# Nanobody recognition of EspC

The target was the excreted virulence factor EspC (Type VII ESX diderm) from Microbacteriaceae.

Target sequence: MTDVLADRCEQLRQTVLELTQAVIESLGAPAKLSRVVPMISQIRSVVYLGADGIDDPAYIAWVRGAAANLDRMEEAALAGDAKATHAAFADQQSGVALLGTACAGKPGW

Starting nanobody, numbered sequentially along the chain: QVQLQESGGGLVQPGGSLRLSCAASGSISGAPMQGWYRQPPGKQREWVATIIGKSFKIYADSVKGRFAISRDNAKNTVYLQMNDLKPEDTAVYYCNAYDSDDDSWGQGTQVTVSS

Every structure and outcome described here was computed, and none rests on a binding measurement.

## Side chains of CDR2 and CDR3

The first mutant changed the binder's Ile52 to Tyr and Asp99 to Asn. Ile52 had rested against the target's Thr20, Phe89 and Ala97, while Asp99 had no steady partner. The pair was predicted to impair binding greatly. Tyr52 reached the target's Val16, Ala97, Gly100 and Trp109 and hydrogen-bonded to the backbone of Val96 and Ala97, while Asn99 grazed Gln92. The ring may have been too bulky, although neither replacement was tested alone.

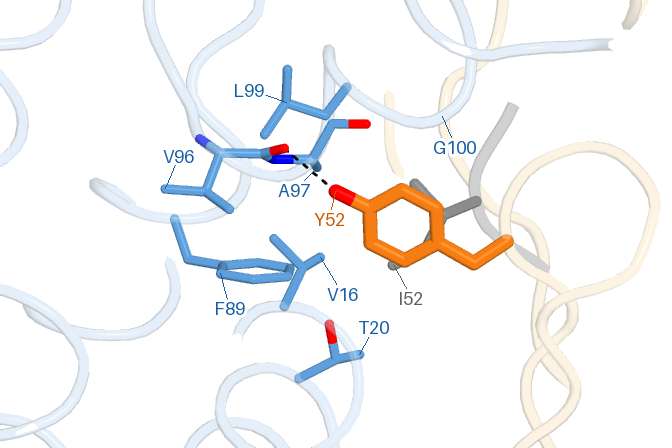
Ile52 to Tyr near the target's Val16, Thr20, Phe89 and Ala97, with the old side chain gray, the new one orange and target residues blue. Dashes in these pictures mark polar contacts in a single prediction; the description keeps to bonds found in a majority of the models.

Ser100 to Tyr altered a CDR3 residue with no lasting target contact. The mutant ranked far worse than the incumbent, still the starting design. Tyr100 found no partner either, and the binder's Ile52 lost the target's Ala97. These contacts did little to explain so large a penalty.

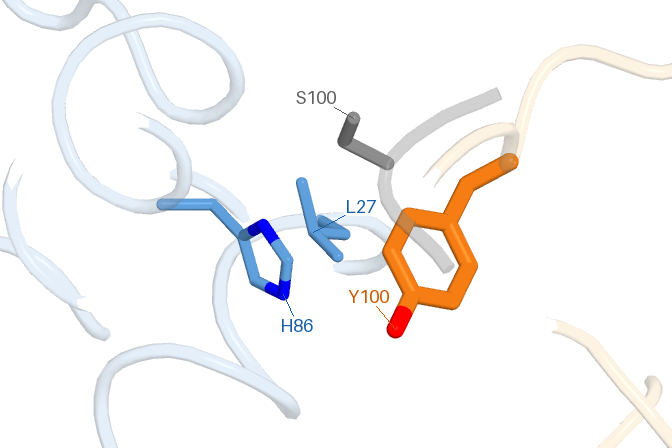
Ser100 to Tyr near the target's Leu27 and His86, with the old binder laid onto the new pose.

The binder's Phe56, which lay against the target's Val16, Leu17 and Trp109, was changed to Ile. This was predicted to be neutral and was not kept. Ile56 retained Leu17 and Trp109, suggesting that an aliphatic side chain could cover this hydrophobic patch adequately.

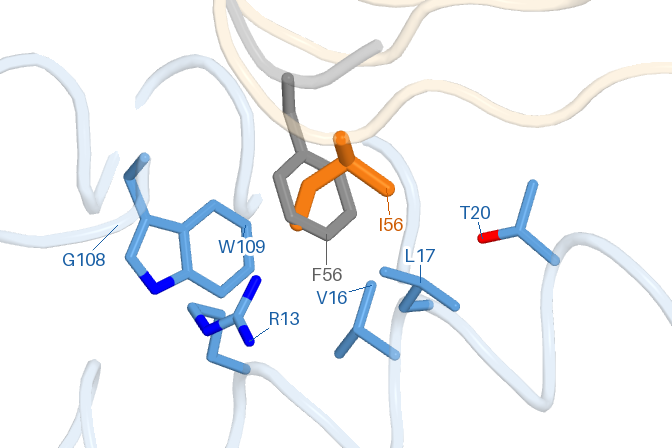
Phe56 to Ile beside the target's Val16, Leu17 and Trp109.

## CDR1 and the surface around the target's Ala90

Pro32 to Ser replaced a binder residue that touched the target's Ala90, Gln92 and Ala97. The change was predicted to be highly deleterious. Ser32 only brushed Gln92, and the binder shifted. Proline probably supplied both a nonpolar surface and a rigid loop backbone, which serine could not.

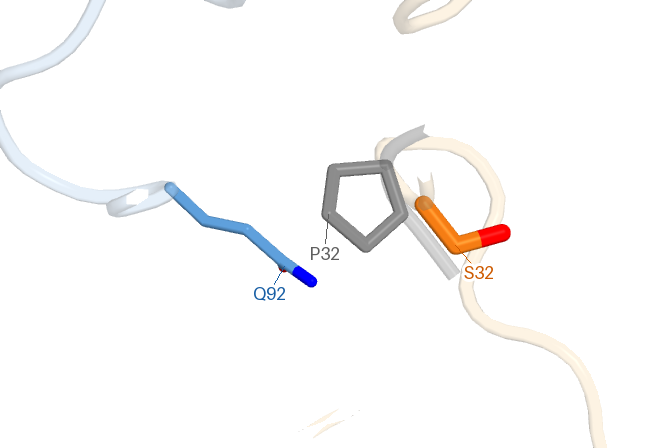
Pro32 to Ser near the target's Gln92, with the old binder laid onto the new pose.

Next door, the binder's Met33 met the target's Ile24, Phe89 and Ala90. Met33 to Leu ranked level with the incumbent, which stayed in place. Leu33 gave up Ile24 but held Phe89 and Ala90, apparently enough for a hydrophobic residue of similar size.

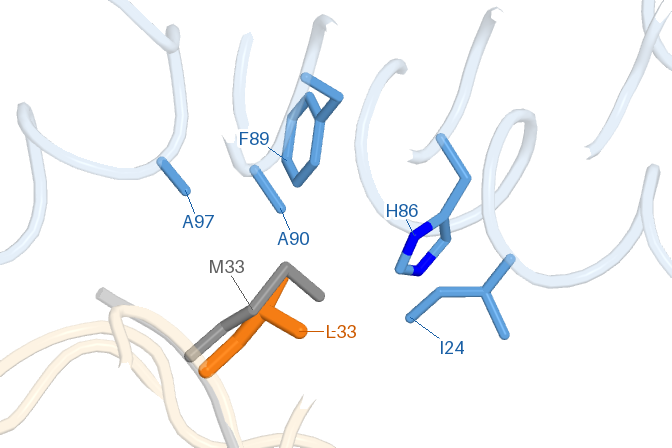
Met33 to Leu among the target's Ile24, His86, Phe89 and Ala90.

Met33 to Arg put a charge against the same nonpolar residues. It was predicted to be very harmful. Arg33 hydrogen-bonded to the target's His86 instead, the pose moved, and the binder's Pro32 and Ile52 both lost Ala97. The new bond seemingly could not repay the disrupted packing.

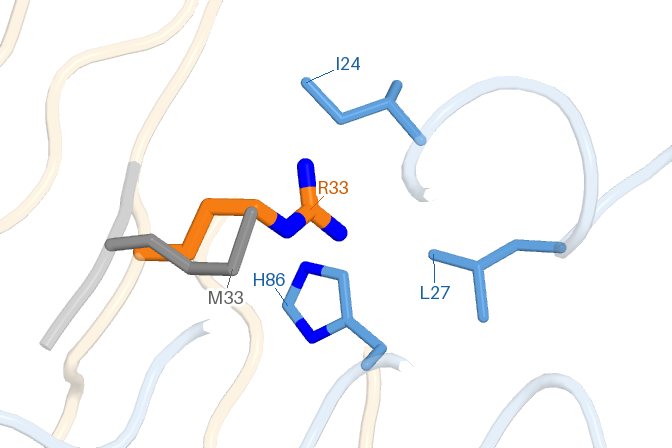
Arg replacing Met33 near the target's Ile24, Leu27 and His86, with the old binder laid onto the new pose.

Met33 to Leu was then combined with Asp99 to Asn, altering both the contact with Ile24, Phe89 and Ala90 and the unpartnered CDR3 aspartate. This mutant ranked better and became the incumbent. Leu33 held the target's Phe89 and Ala90, and Asn99 lightly touched Gln92. The binder's Gly30 gained a backbone hydrogen bond to Gln92 and its Tyr98 reached Ala90, though Pro32 lost Ala97. Since Leu33 alone had been neutral, removing the charge at position 99 probably helped, by itself or together with the leucine.

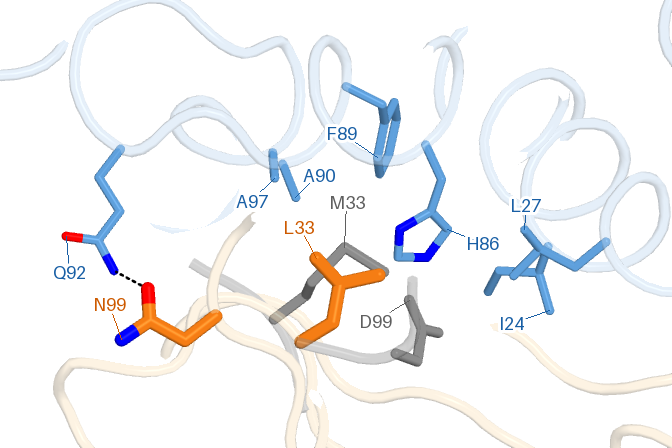
Met33 to Leu and Asp99 to Asn near the target's Phe89, Ala90 and Gln92.

## CDR2 between the target's Thr20 and Trp109

The binder's Ser55 had hydrogen-bonded to the backbone of the target's Trp109, and its Ile58 had leaned on Thr20. Changing Ser55 to Tyr and Ile58 to Tyr gave a mutant that ranked far worse. No reliable pose emerged, so crowding by one or both rings remained only a conjecture.

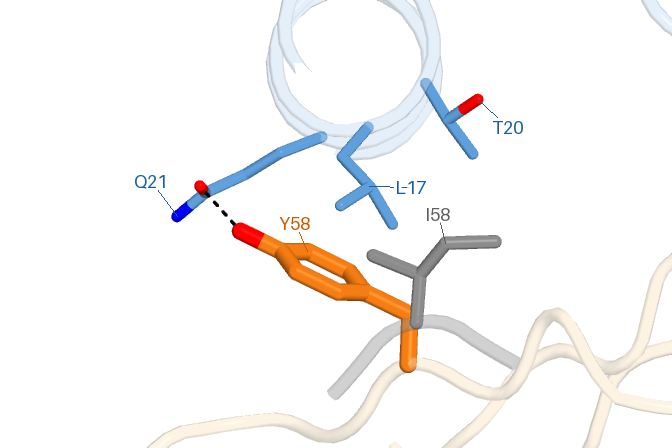
Ile58 to Tyr near the target's Leu17, Thr20 and Gln21.

Ile58 to Val trimmed the side chain facing the target's Thr20. It was predicted to improve binding and was carried forward. Val58 still touched Thr20, so the contacts offered no clear explanation. A shorter branched residue may simply have sat more comfortably against this helix.

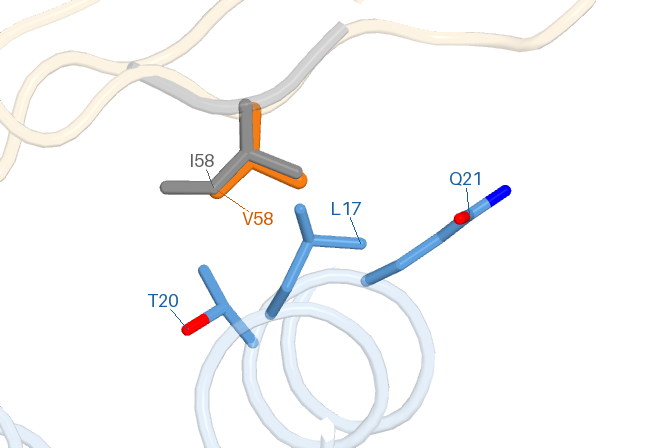
Ile58 to Val beside the target's Leu17, Thr20 and Gln21.

Gly53 to Gln was paired with Ser55 to Tyr. In the incumbent, Gly53 skimmed the target's Gly100 and Thr101, and Ser55 its Gly105 and Trp109. The pair was predicted to be harmless but was not adopted. Gln53 met Leu98, Gly100 and Thr101, hydrogen-bonding to the last, and Tyr55 met Ala104. Lost contacts from the binder's Pro32 and Leu33 may have offset these gains. The tolerance of Tyr55 here cast suspicion on Tyr58 in the earlier double mutant.

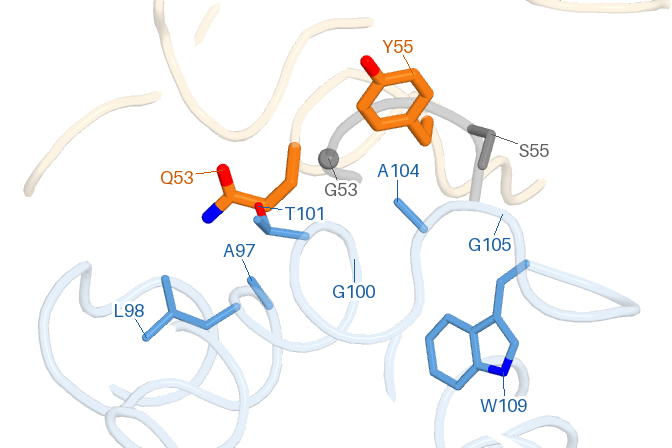
Gly53 to Gln and Ser55 to Tyr near the target's Leu98, Gly100, Thr101 and Ala104.

## Around the target's Phe89 and Ala97

Leu33 to Tyr enlarged the binder residue lying against the target's Phe89 and Ala90. A large loss of binding was predicted. Tyr33 touched Ile24, His86 and Phe89 and hydrogen-bonded to His86, but it left Ala90, and the binder's Ile52 lost Phe89. Like arginine, it was probably too long and polar for a site that accepted methionine and leucine.

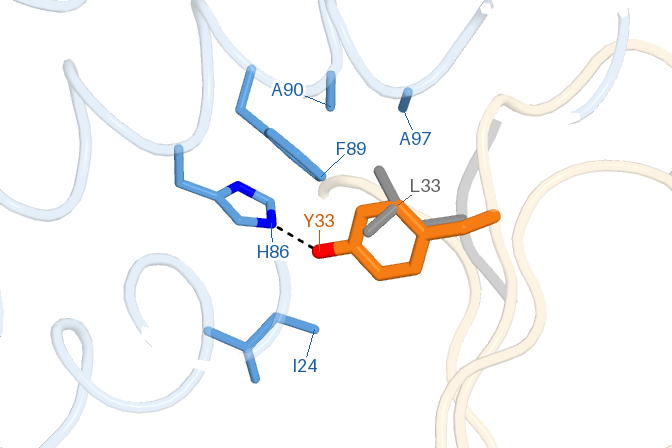
Leu33 to Tyr among the target's Ile24, His86, Phe89 and Ala90.

Ile52 to Val shortened the binder's contact with the target's Thr20, Phe89 and Ala97. This was predicted to be beneficial, and the mutant became the incumbent. Val52 kept only Ala97, but the binder's Tyr37 reached Ile24 and its Tyr59 backbone hydrogen-bonded to Gln21. Less bulk here may have let neighboring parts of the nanobody settle closer.

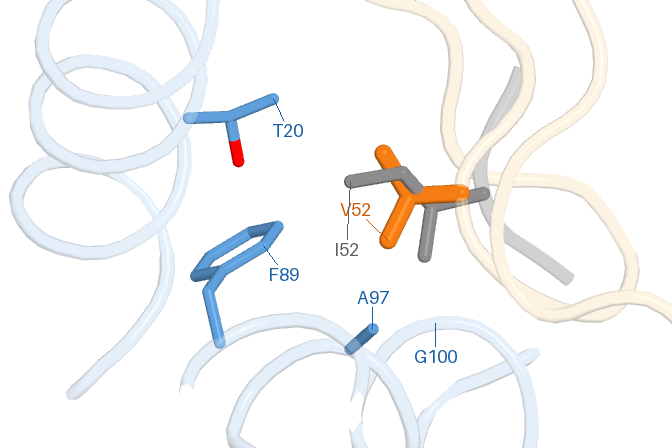
Ile52 to Val near the target's Thr20, Phe89 and Ala97.

## The tip of CDR2

The binder's Gly53, in slight contact with the target's Ala97, Gly100 and Thr101, was changed to Glu. The ranking hardly moved, and glycine stayed. Glu53 lay along Ala97, Leu98, Gly100 and Thr101 and hydrogen-bonded to Thr101. However, the binder's Leu33, Tyr37 and Lys54 each gave up an interaction, which may have cancelled the gain.

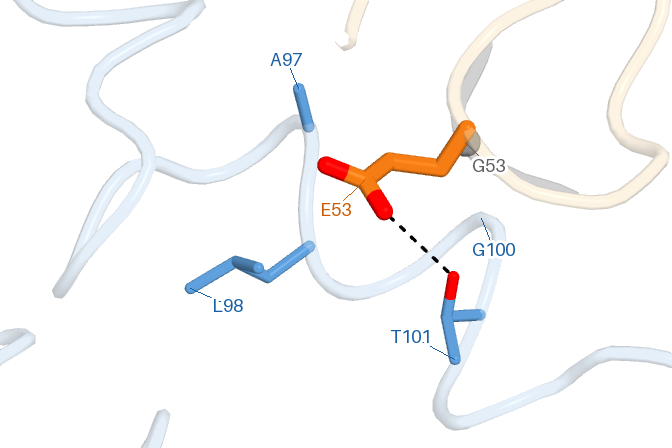
Gly53 to Glu beside the target's Ala97, Leu98, Gly100 and Thr101.

Lys54 to Asn and Phe56 to Ser were made together. Lys54 had touched the target's Thr101 and Ala104 and hydrogen-bonded through its backbone to Gly100 and Thr101, while Phe56 covered Val16, Leu17 and Trp109. The mutant ranked far below the incumbent. Both new residues made only glancing contact, so the loop had probably lost its grip, though the blame could not be apportioned.

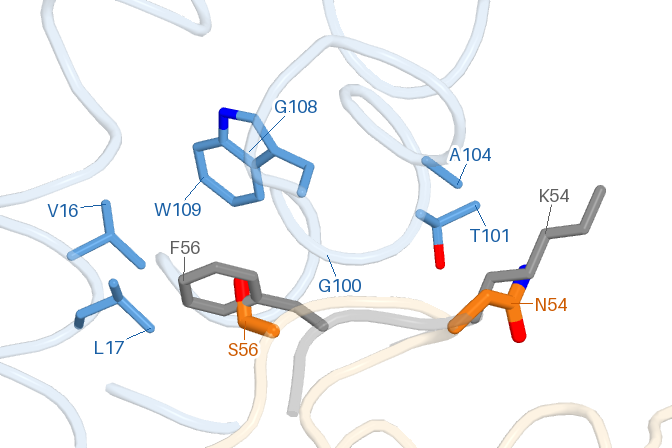
Lys54 to Asn and Phe56 to Ser near the target's Leu17, Gly100, Thr101 and Trp109.

Lys54 to Leu removed the charge from the binder residue facing the target's Gly100, Thr101 and Ala104. The predicted effect was neutral, and lysine was retained. Leu54 reproduced both the packing and the backbone hydrogen bonds, implying that the positive charge mattered little.

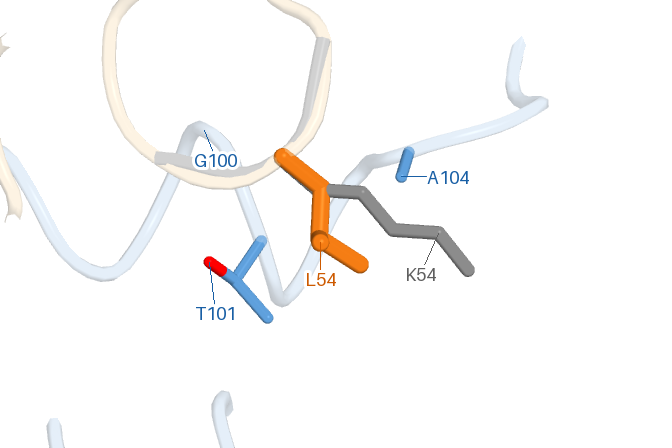
Lys54 to Leu beside the target's Gly100, Thr101 and Ala104.

Lys54 to Glu reversed the charge at the same site. It ranked about equal to the incumbent and was set aside. Glu54 lost the bond to the target's Gly100 but preserved the interactions with Thr101 and Ala104. The position seemed to rely on its backbone and the nonpolar stem of its side chain.

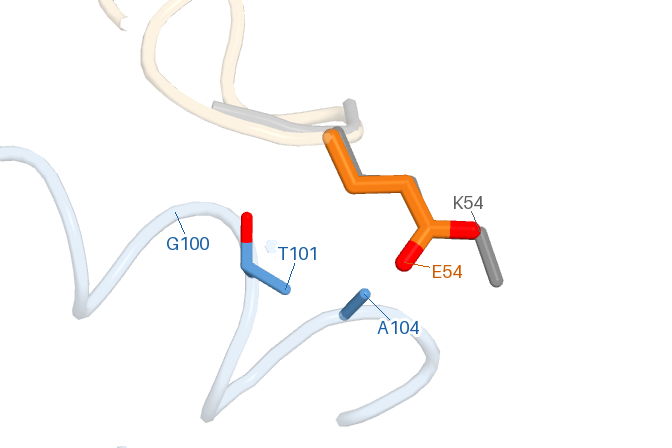
Lys54 to Glu beside the target's Gly100, Thr101 and Ala104.

Phe56 to Tyr added a hydroxyl to the ring covering the target's Val16, Leu17 and Trp109. This was predicted to be harmless, without displacing the incumbent. Tyr56 kept Trp109 and exchanged Val16 and Leu17 for Gly100. The ring presumably still buried enough nonpolar surface.

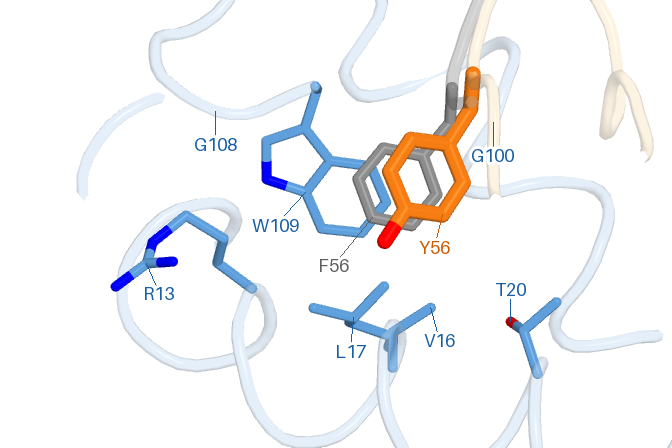
Phe56 to Tyr near the target's Val16, Leu17, Gly100 and Trp109.

Phe56 to Gln set an amide against that same hydrophobic patch. It was predicted to impair binding. Gln56 touched the target's Leu17 and Trp109 and hydrogen-bonded to the backbone of Arg13 and Leu17, but the binder's Lys54 lost its hold on Thr101 and Ala104. Polar bonds appeared to be a poor substitute for the nonpolar bulk of Phe, Ile or Tyr.

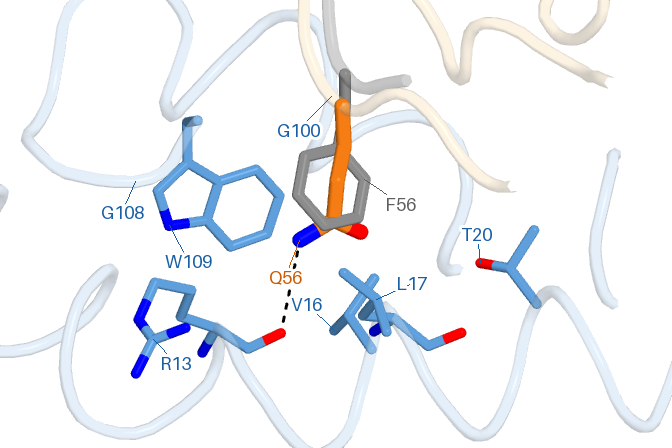
Phe56 to Gln near the target's Arg13, Val16, Leu17 and Trp109.

## The whole interface

The best design carried Met33 to Leu, Ile52 to Val, Ile58 to Val and Asp99 to Asn. It ranked far better than the start, and its interface was predicted with confidence.

Final sequence: QVQLQESGGGLVQPGGSLRLSCAASGSISGAPLQGWYRQPPGKQREWVATIVGKSFKVYADSVKGRFAISRDNAKNTVYLQMNDLKPEDTAVYYCNAYNSDDDSWGQGTQVTVSS

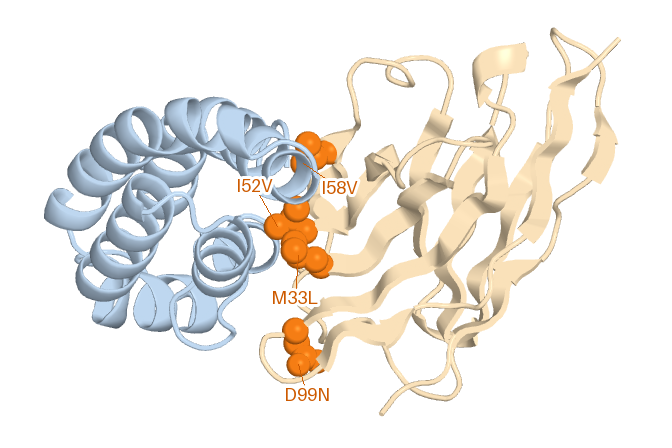
The final complex, with the target pale blue, the binder pale orange and side chains that differ from the start as orange spheres.

The predictions favored compact, nonpolar side chains against the EspC helices. On the binder, that meant Pro32 against the target's Ala90 and Gln92, Leu or Met at 33 against Phe89 and Ala90, Val52 against Ala97, and Val58 against Thr20 and Gln21. Position 56 needed nonpolar bulk beside the target's Trp109. Neutral Asn99 next to Gln92 was favored in the company of Leu33.

The binder's Tyr37, Trp47 and Thr50, never varied, gathered around the target's Ile24. Position 54 held Thr101 through its backbone and accepted either charge, while larger residues at 53 and 55 brought no net gain.

The predictions argued against Ser at 32, Arg or Tyr at 33, Gln at 56 and Tyr at 100. Less certainly, because they appeared only in double mutants, they disfavored Tyr at 52 or 58, Asn at 54 and Ser at 56. New side-chain hydrogen bonds did not raise the ranking, whereas trimming Ile52 and Ile58 did.